Side chains at the interface of a minibinder and an archaeal acylphosphatase

The starting design was a helical minibinder of 93 residues, set against an archaeal acylphosphatase with its second and third helices, and the loop between them, facing the target. All structures and binding effects here were predicted from modelled interfaces, and none was measured.

Target sequence: MKRVHLFISGKVQGVYFRAFVKENAENMDVKGWVRNTDKGVEVLAEGTEENIEVLLKNCEEGSPTSLVENLEITEGKYTGEFNKFAILR

Starting binder: DEAEELLRRIRRIFFRKARRVDDRPLRAKLRRYFDRFEARIKNAEDDDEDVDEDAIIEIFEERFDRMFRRHEKDYGKDDGRRKRGRRRRRRRQ

The binder's helices flanked a target loop running from Ser63 to Ser66. Tyr33, Arg36, Phe37 and Arg40 lay on one side, and Ile59 and Arg63 on the other. The binder's acidic connecting loop met a second target stretch, from Gly14 to Arg18. Each mutant was made from the best design so far, the current lead, and its replacements were kept only if it outranked that lead.

The first mutant, A44V+E45D+D50H+E62D, was predicted to bind the target less well than the starting design. Val44 still rested on the target's Tyr16, but Asp45, a carbon shorter than glutamate, lacked the salt bridge to the target's Lys22. The binder's Ile59 and Arg63 also came away from the target's Leu67. These losses may have shared the blame.

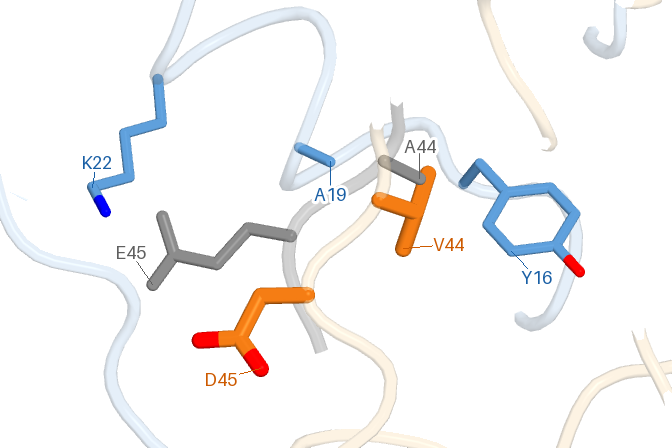
A44V and E45D near the target's Tyr16, Ala19 and Lys22, with old side chains in gray, new ones in orange and target residues in blue. Each close-up shows one of several predicted models, with close polar atoms joined by dashes; a bond that most other predictions lack is treated as absent in the text.

With Y33R+R36K+R40K+D52E in place, predicted binding was far weaker than for the current lead. Tyr33 had lain against the target's Pro64 and hydrogen-bonded to its backbone, and Arg33 did neither. Lys36 only grazed that proline. Lys40 preserved the salt bridge to the target's Glu23 but left Tyr16 and Phe20, so conserving charge had not conserved packing.

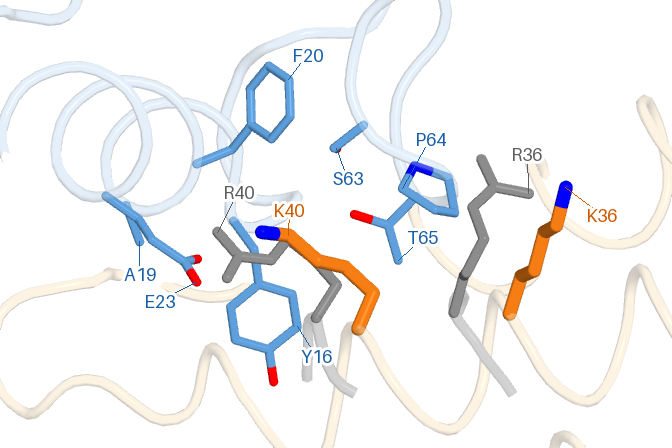
R40K and R36K beside the target's Tyr16, Phe20, Glu23 and Pro64.

E49P+R63Y made the modelled binder hold the target much less tightly. Glu49 had hydrogen-bonded to the target's Gly14 and Asn36 and paired with Arg18, while Arg63 had donated hydrogen bonds to the backbone of the target's Ser63, Pro64 and Ser66. Neither new residue made a lasting contact, so two polar anchors disappeared together.

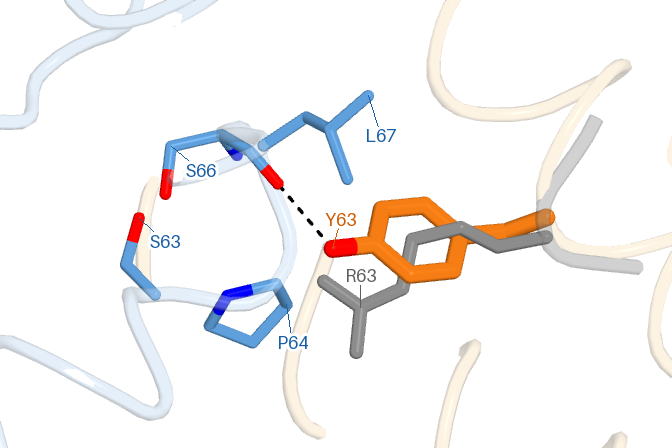
R63Y at the target's Ser63, Pro64, Ser66 and Leu67.

According to the model, A3K+I56M probably raised affinity, and this mutant became the current lead. Lys3, like the alanine before it, scarcely reached the target. Met56 kept isoleucine's contacts with the target's Val15 and Tyr16 and added Thr65, suggesting that a longer, flexible chain suited the space between the two target loops. Nearby, the binder's Arg40 traded packing on Tyr16 for a hydrogen bond to its backbone, and Ile41 withdrew from Tyr16 and Thr65.

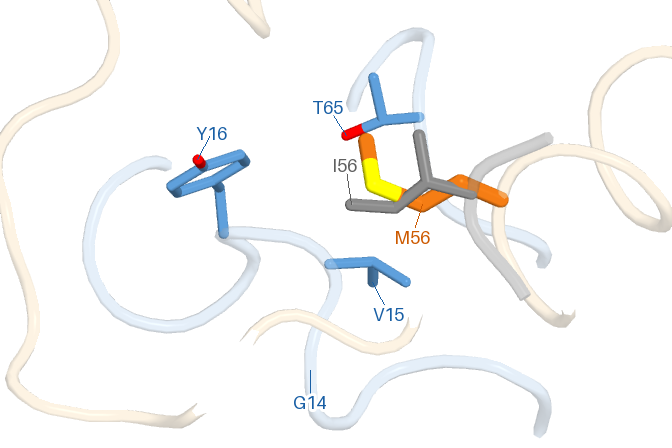
I56M among the target's Gly14, Val15, Tyr16 and Thr65.

For E45P+V51A+I59V+R63K, the computed effect on binding was favorable, and all four replacements passed into the current lead. Glu45 had paired with the target's Lys22 but also sat near the like charges of Glu23 and Glu26. Pro45 removed that probable repulsion and leaned on the target's Ala19. Ala51, Val59 and Lys63 retained most of their predecessors' contacts.

The binder's loop also changed its grip. Asp47 and Asp48 gave up their salt bridges, while Asp50 gained hydrogen bonds to the backbone of the target's Gly14 and Tyr16. This rearrangement may have helped, though no single replacement could be credited.

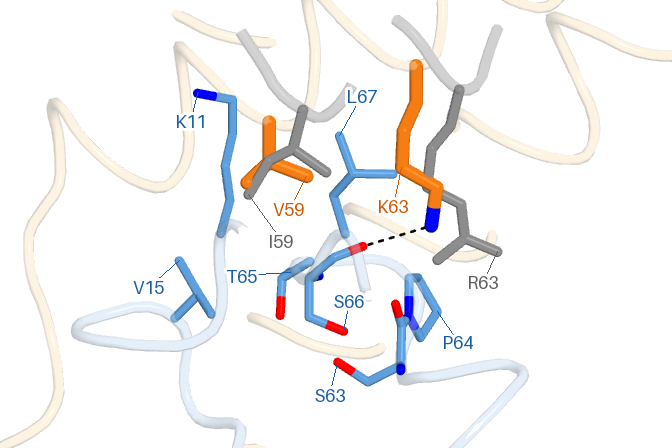
I59V and R63K near the target's Lys11, Ser63, Thr65, Ser66 and Leu67.

K3Y+F37M+A51G+E58I rendered the binder less potent in the prediction. Met37 covered the target's Pro64 and Thr65 as phenylalanine had, and Tyr3 stayed peripheral. Gly51, however, had no methyl group to press on the target's Tyr16, and Ile58 offered the target's Lys11 only packing in place of a salt bridge. Glycine may also have loosened the loop.

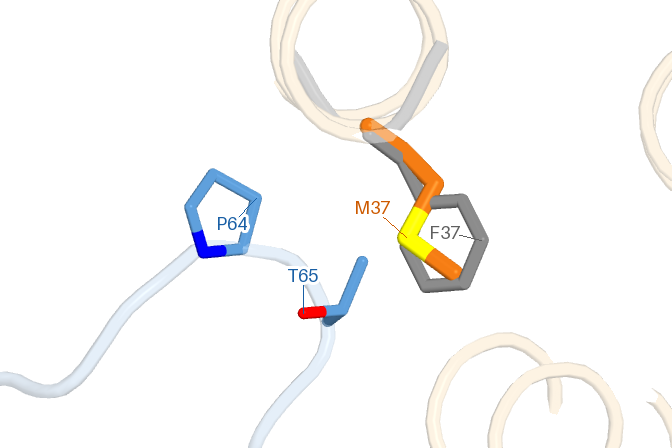
F37M against the target's Pro64 and Thr65.

The E49P+R86P mutant was expected to bind about as well as the current lead, which was retained. Glu49 had by now lost its steady contacts, with Asp50 engaging the target's Gly14 and Arg18 instead, so proline had little to take away. The cost of a replacement can thus depend on its background. Pro86 newly touched the target's Glu60 and Val68 without evident benefit.

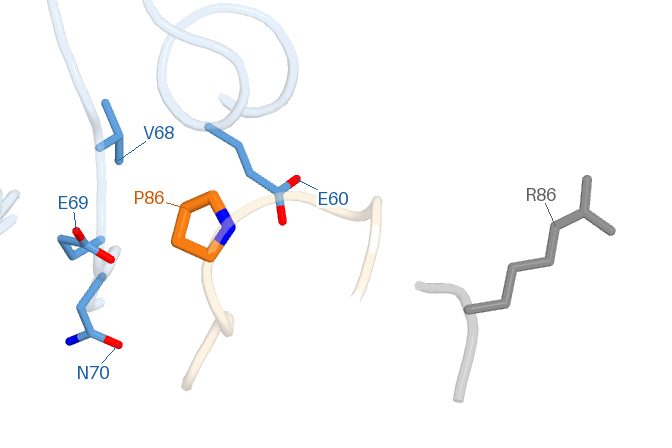
R86P near the target's Glu60 and Val68, with the old binder laid onto the new pose.

Once R40L+R66M was introduced, computed binding fell below that of the current lead. Both new side chains still packed on the target, but neither carried a charge. Leu40 lost the salt bridge to the target's Glu23, the hydrogen bond to Tyr16 and the contact with Phe20, while Met66 lost the salt bridge to the target's Glu69. Hydrophobic contact apparently did not repay the lost polar interactions.

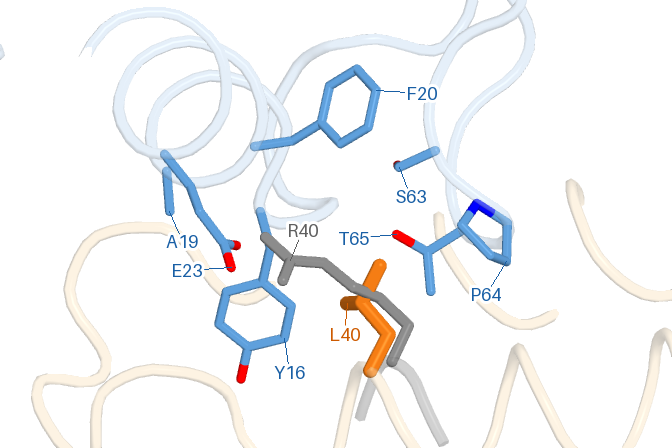
R40L facing the target's Tyr16, Phe20, Glu23, Pro64 and Thr65.

A51H+E58D+K63R+R66N left the binder sticking much as before in the model, and the current lead stood. His51 still met the target's Tyr16, and Arg63 reproduced lysine's hydrogen bonds to the backbone of the target's Ser63 and Ser66. The shorter Asp58 and Asn66 dropped their salt bridges, but the binder's Glu62 took over the pairing with the target's Lys11. Those two outer bridges therefore seemed dispensable, at least when a neighbor could compensate.

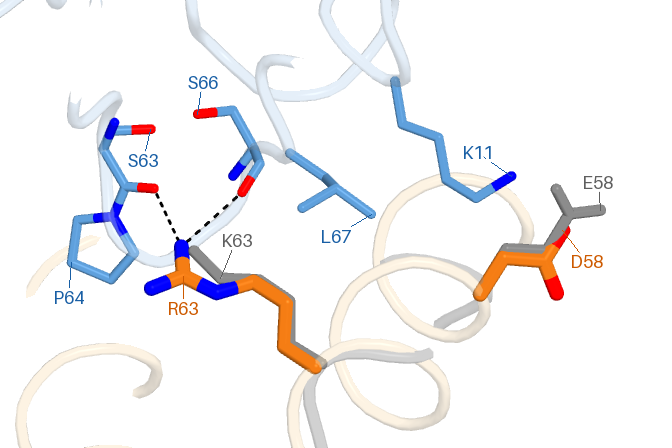
K63R and E58D near the target's Lys11, Ser63, Ser66 and Leu67.

The model indicated that R40M+A44G+D50F+E62S probably lowered affinity. Met40 could not pair with the target's Glu23, and Gly44 and Ser62 were too small to keep much contact with the target's Tyr16 and Leu67, respectively. Phe50 added packing, reaching the target's Ile87, but surrendered the salt bridge to Arg18 and the hydrogen bond to Gly14. The added aromatic surface did not rescue the combination.

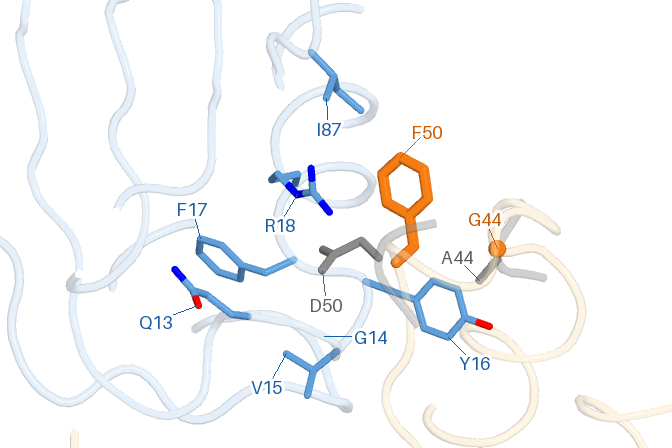
D50F and A44G near the target's Gly14, Tyr16, Arg18 and Ile87.

The predicted effect of D50L+A51L+M56V+K63W was strongly unfavorable. The mutant could not be placed reliably on the target, so its contacts were unknown. It had lost Asp50's charge, Met56's reach and Lys63's amino group at once, which plausibly weakened its hold on both target loops.

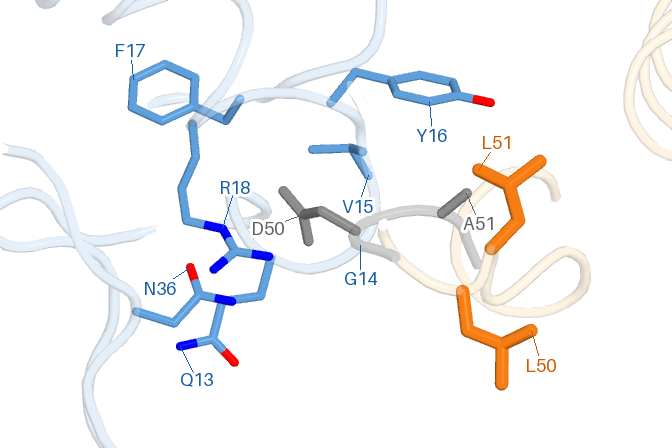
D50L and A51L near the target's Gly14, Tyr16 and Arg18, with the mutant laid onto the current lead's pose.

F37E+I41M+A44P+D52Y left the binder far less potent by prediction, again without a trustworthy bound arrangement. In the current lead, Phe37 covered the target's Pro64 and Thr65, a patch where a carboxylate would probably be poorly accommodated. Proline and tyrosine might also have distorted the binder loop, where Ala44 met the target's Tyr16 and Asp52 bonded, backbone to backbone, with Gly14.

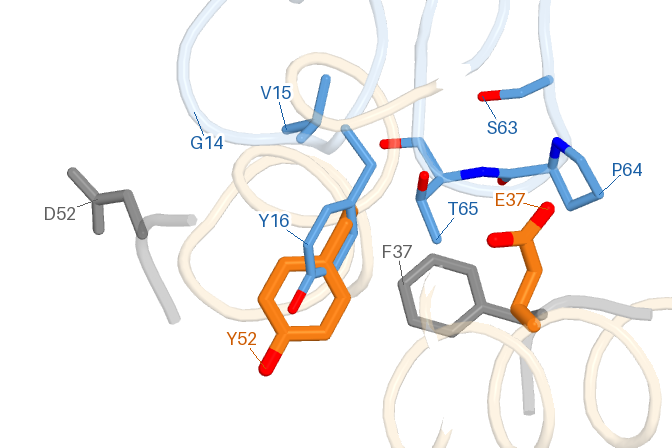
D52Y and F37E near the target's Gly14, Tyr16, Pro64 and Thr65, with the mutant laid onto the current lead's pose.

The R36K+R40K+D50K+M56I mutant probably bound less well, in the model's estimate. Lys40 again paired with the target's Glu23 but missed Tyr16 and Phe20, and Ile56 fell short of the target's Thr65. Lys50 reversed the charge facing the target's Arg18 and lost nearly all contact. The binder's Glu49 picked up that salt bridge, but the bonds Asp50 had made to the target backbone were gone.

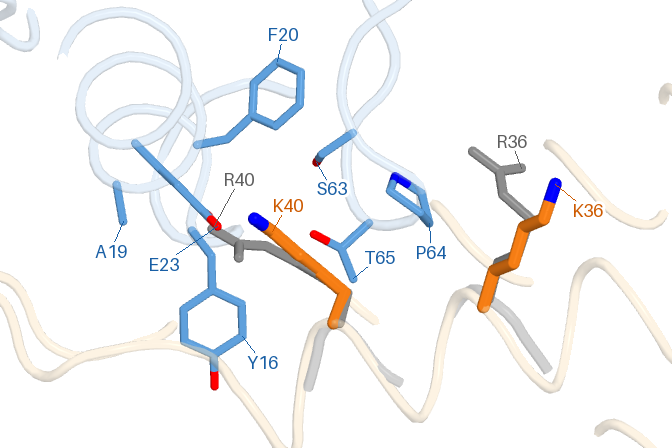
R40K and R36K near the target's Tyr16, Phe20, Glu23, Pro64 and Thr65.

With F37H+D50L+A55Y+R66Y in place, modelled binding was weaker than for the current lead, and the binder shifted on the target. His37 gained a hydrogen bond to the target's Thr65, and Tyr55 packed on Val15. Against this, Leu50 swapped aspartate's polar network for packing on the target's Tyr16, and Tyr66 found no steady partner. The binder's Tyr33 also moved its hydrogen bonding from the target's Pro64 to Gly62 and Ser63, so the effects extended beyond the replaced sites.

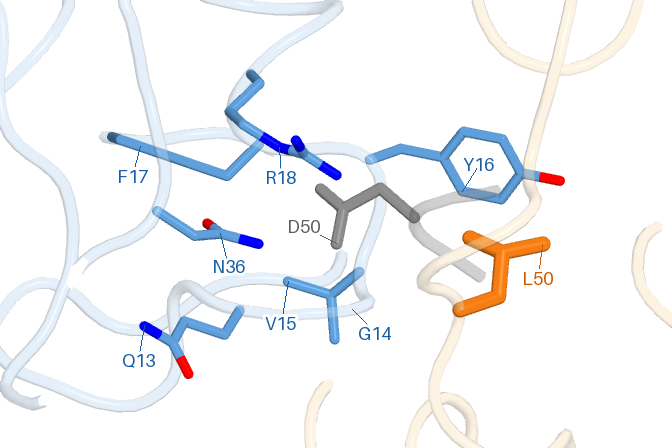
D50L beside the target's Gly14, Tyr16, Arg18 and Asn36.

K3L+F37Y+D50E+V59T loosened the binder's predicted hold on the target. Glu50 had the same charge as aspartate yet merely brushed the target's Gly14, which suggested that side-chain length mattered here too. Tyr37 lost the target's Pro64, and Thr59, similar in shape to valine but polar, lost the target's Thr65. Leu3 remained at the margin.

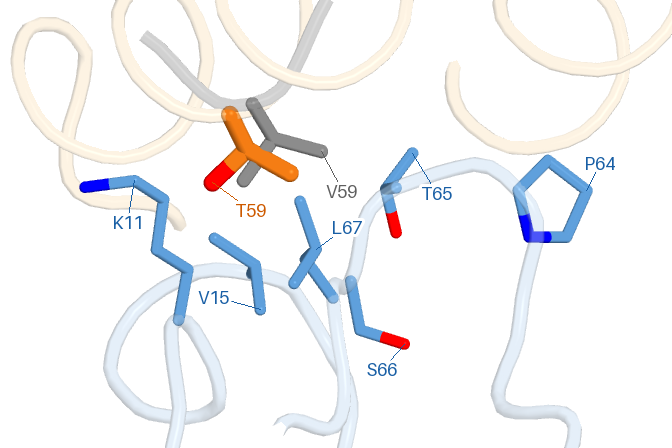
V59T near the target's Lys11, Thr65 and Ser66.

By the model's reckoning, V59K+K63R sharply reduced affinity, and no dependable complex emerged. Arginine at position 63 had been tolerated earlier, so Lys59 was the likelier cause. Val59 had nestled against the target's Lys11, Thr65 and Ser66, and lysine would have brought a long, positive side chain into that space, next to another positive charge.

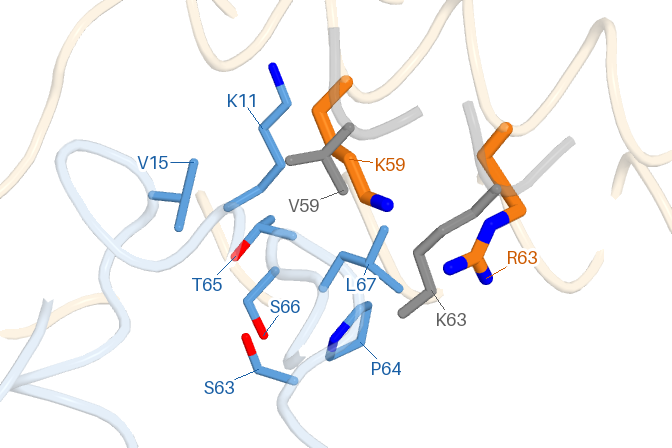
V59K and K63R near the target's Lys11, Ser63, Thr65 and Ser66.

For Y33F+R36L+F37Q+R66V, the computed effect was heavily unfavorable. Phe33, lacking only tyrosine's hydroxyl, lost both the hydrogen bond and the packing at the target's Pro64, which suggested that the hydroxyl had held the ring in position. Leu36 still touched that proline, while Gln37 bonded to its backbone instead of covering it. Val66 no longer reached the target's Leu67 or Glu69.

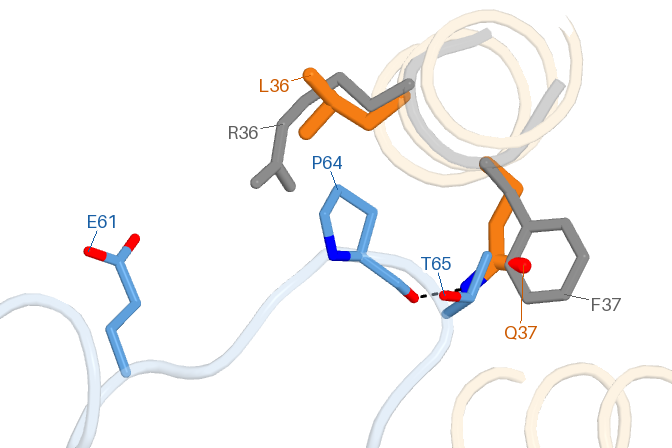
F37Q and R36L near the target's Glu61, Pro64 and Thr65.

K3R+R36Q+A51G+V59W made the binder much less potent in the prediction, with no reliable placement on the target. Tryptophan was probably too bulky for the site by the target's Lys11 and Thr65, where valine and isoleucine had fitted. Gly51 had also appeared in an earlier weaker mutant and may have contributed.

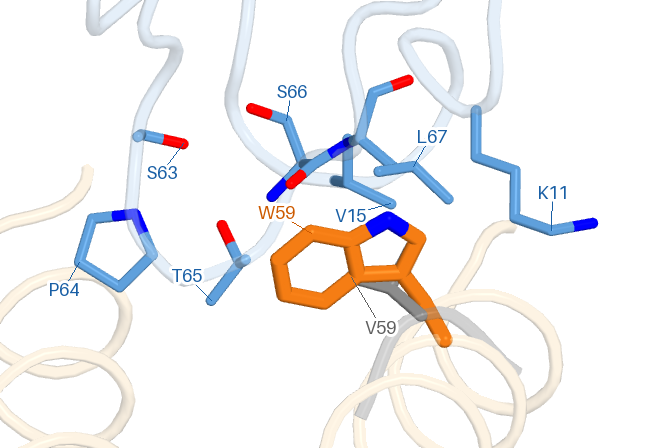
V59W near the target's Lys11, Thr65 and Ser66, with the mutant laid onto the current lead's pose.

The best design overall carried A3K+E45P+V51A+I56M+I59V+R63K. It had a confidently modelled interface and was predicted to bind far better than the starting design.

Final binder: DEKEELLRRIRRIFFRKARRVDDRPLRAKLRRYFDRFEARIKNAPDDDEDADEDAMIEVFEEKFDRMFRRHEKDYGKDDGRRKRGRRRRRRRQ

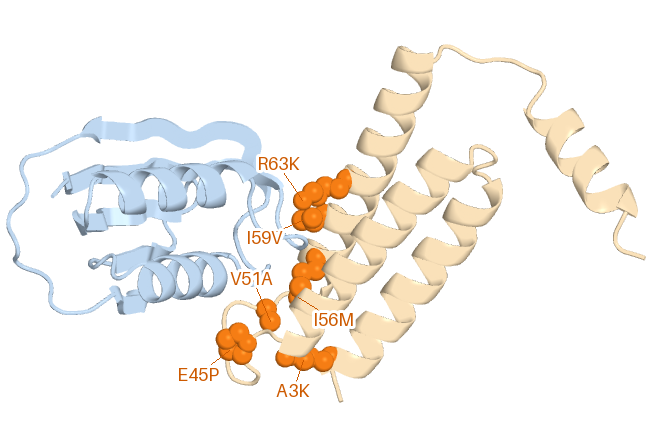
The final complex, with the target in pale blue, the binder in pale orange and side chains that differ from the start as orange spheres.

Taken together, the predictions favored a binder that gripped both target loops, although each position was judged from combined replacements. Around the target's Pro64 and Thr65, they favored Tyr33 with its hydroxyl, Phe37 as a nonpolar cover and Arg40, which also reached the target's Tyr16, Phe20 and Glu23. Across that loop, they favored a compact hydrophobic residue at binder position 59 and lysine or arginine at 63 to bond to the target backbone.

At the target's Gly14 to Arg18 stretch, the preferred partners were the short, acidic Asp50, the backbone of Asp52, side chains at 44 and 51 resting on Tyr16, and Met56 spanning to Thr65. The uncharged Pro45 suited the neighboring helix, while the outer salt bridges from binder positions 58 and 66 looked more negotiable. The predictions argued against replacing Tyr33, Arg40 or Asp50 even with close relatives, against glycine at 44 or 51, against aromatic residues at 63, and against charge or great bulk at 59.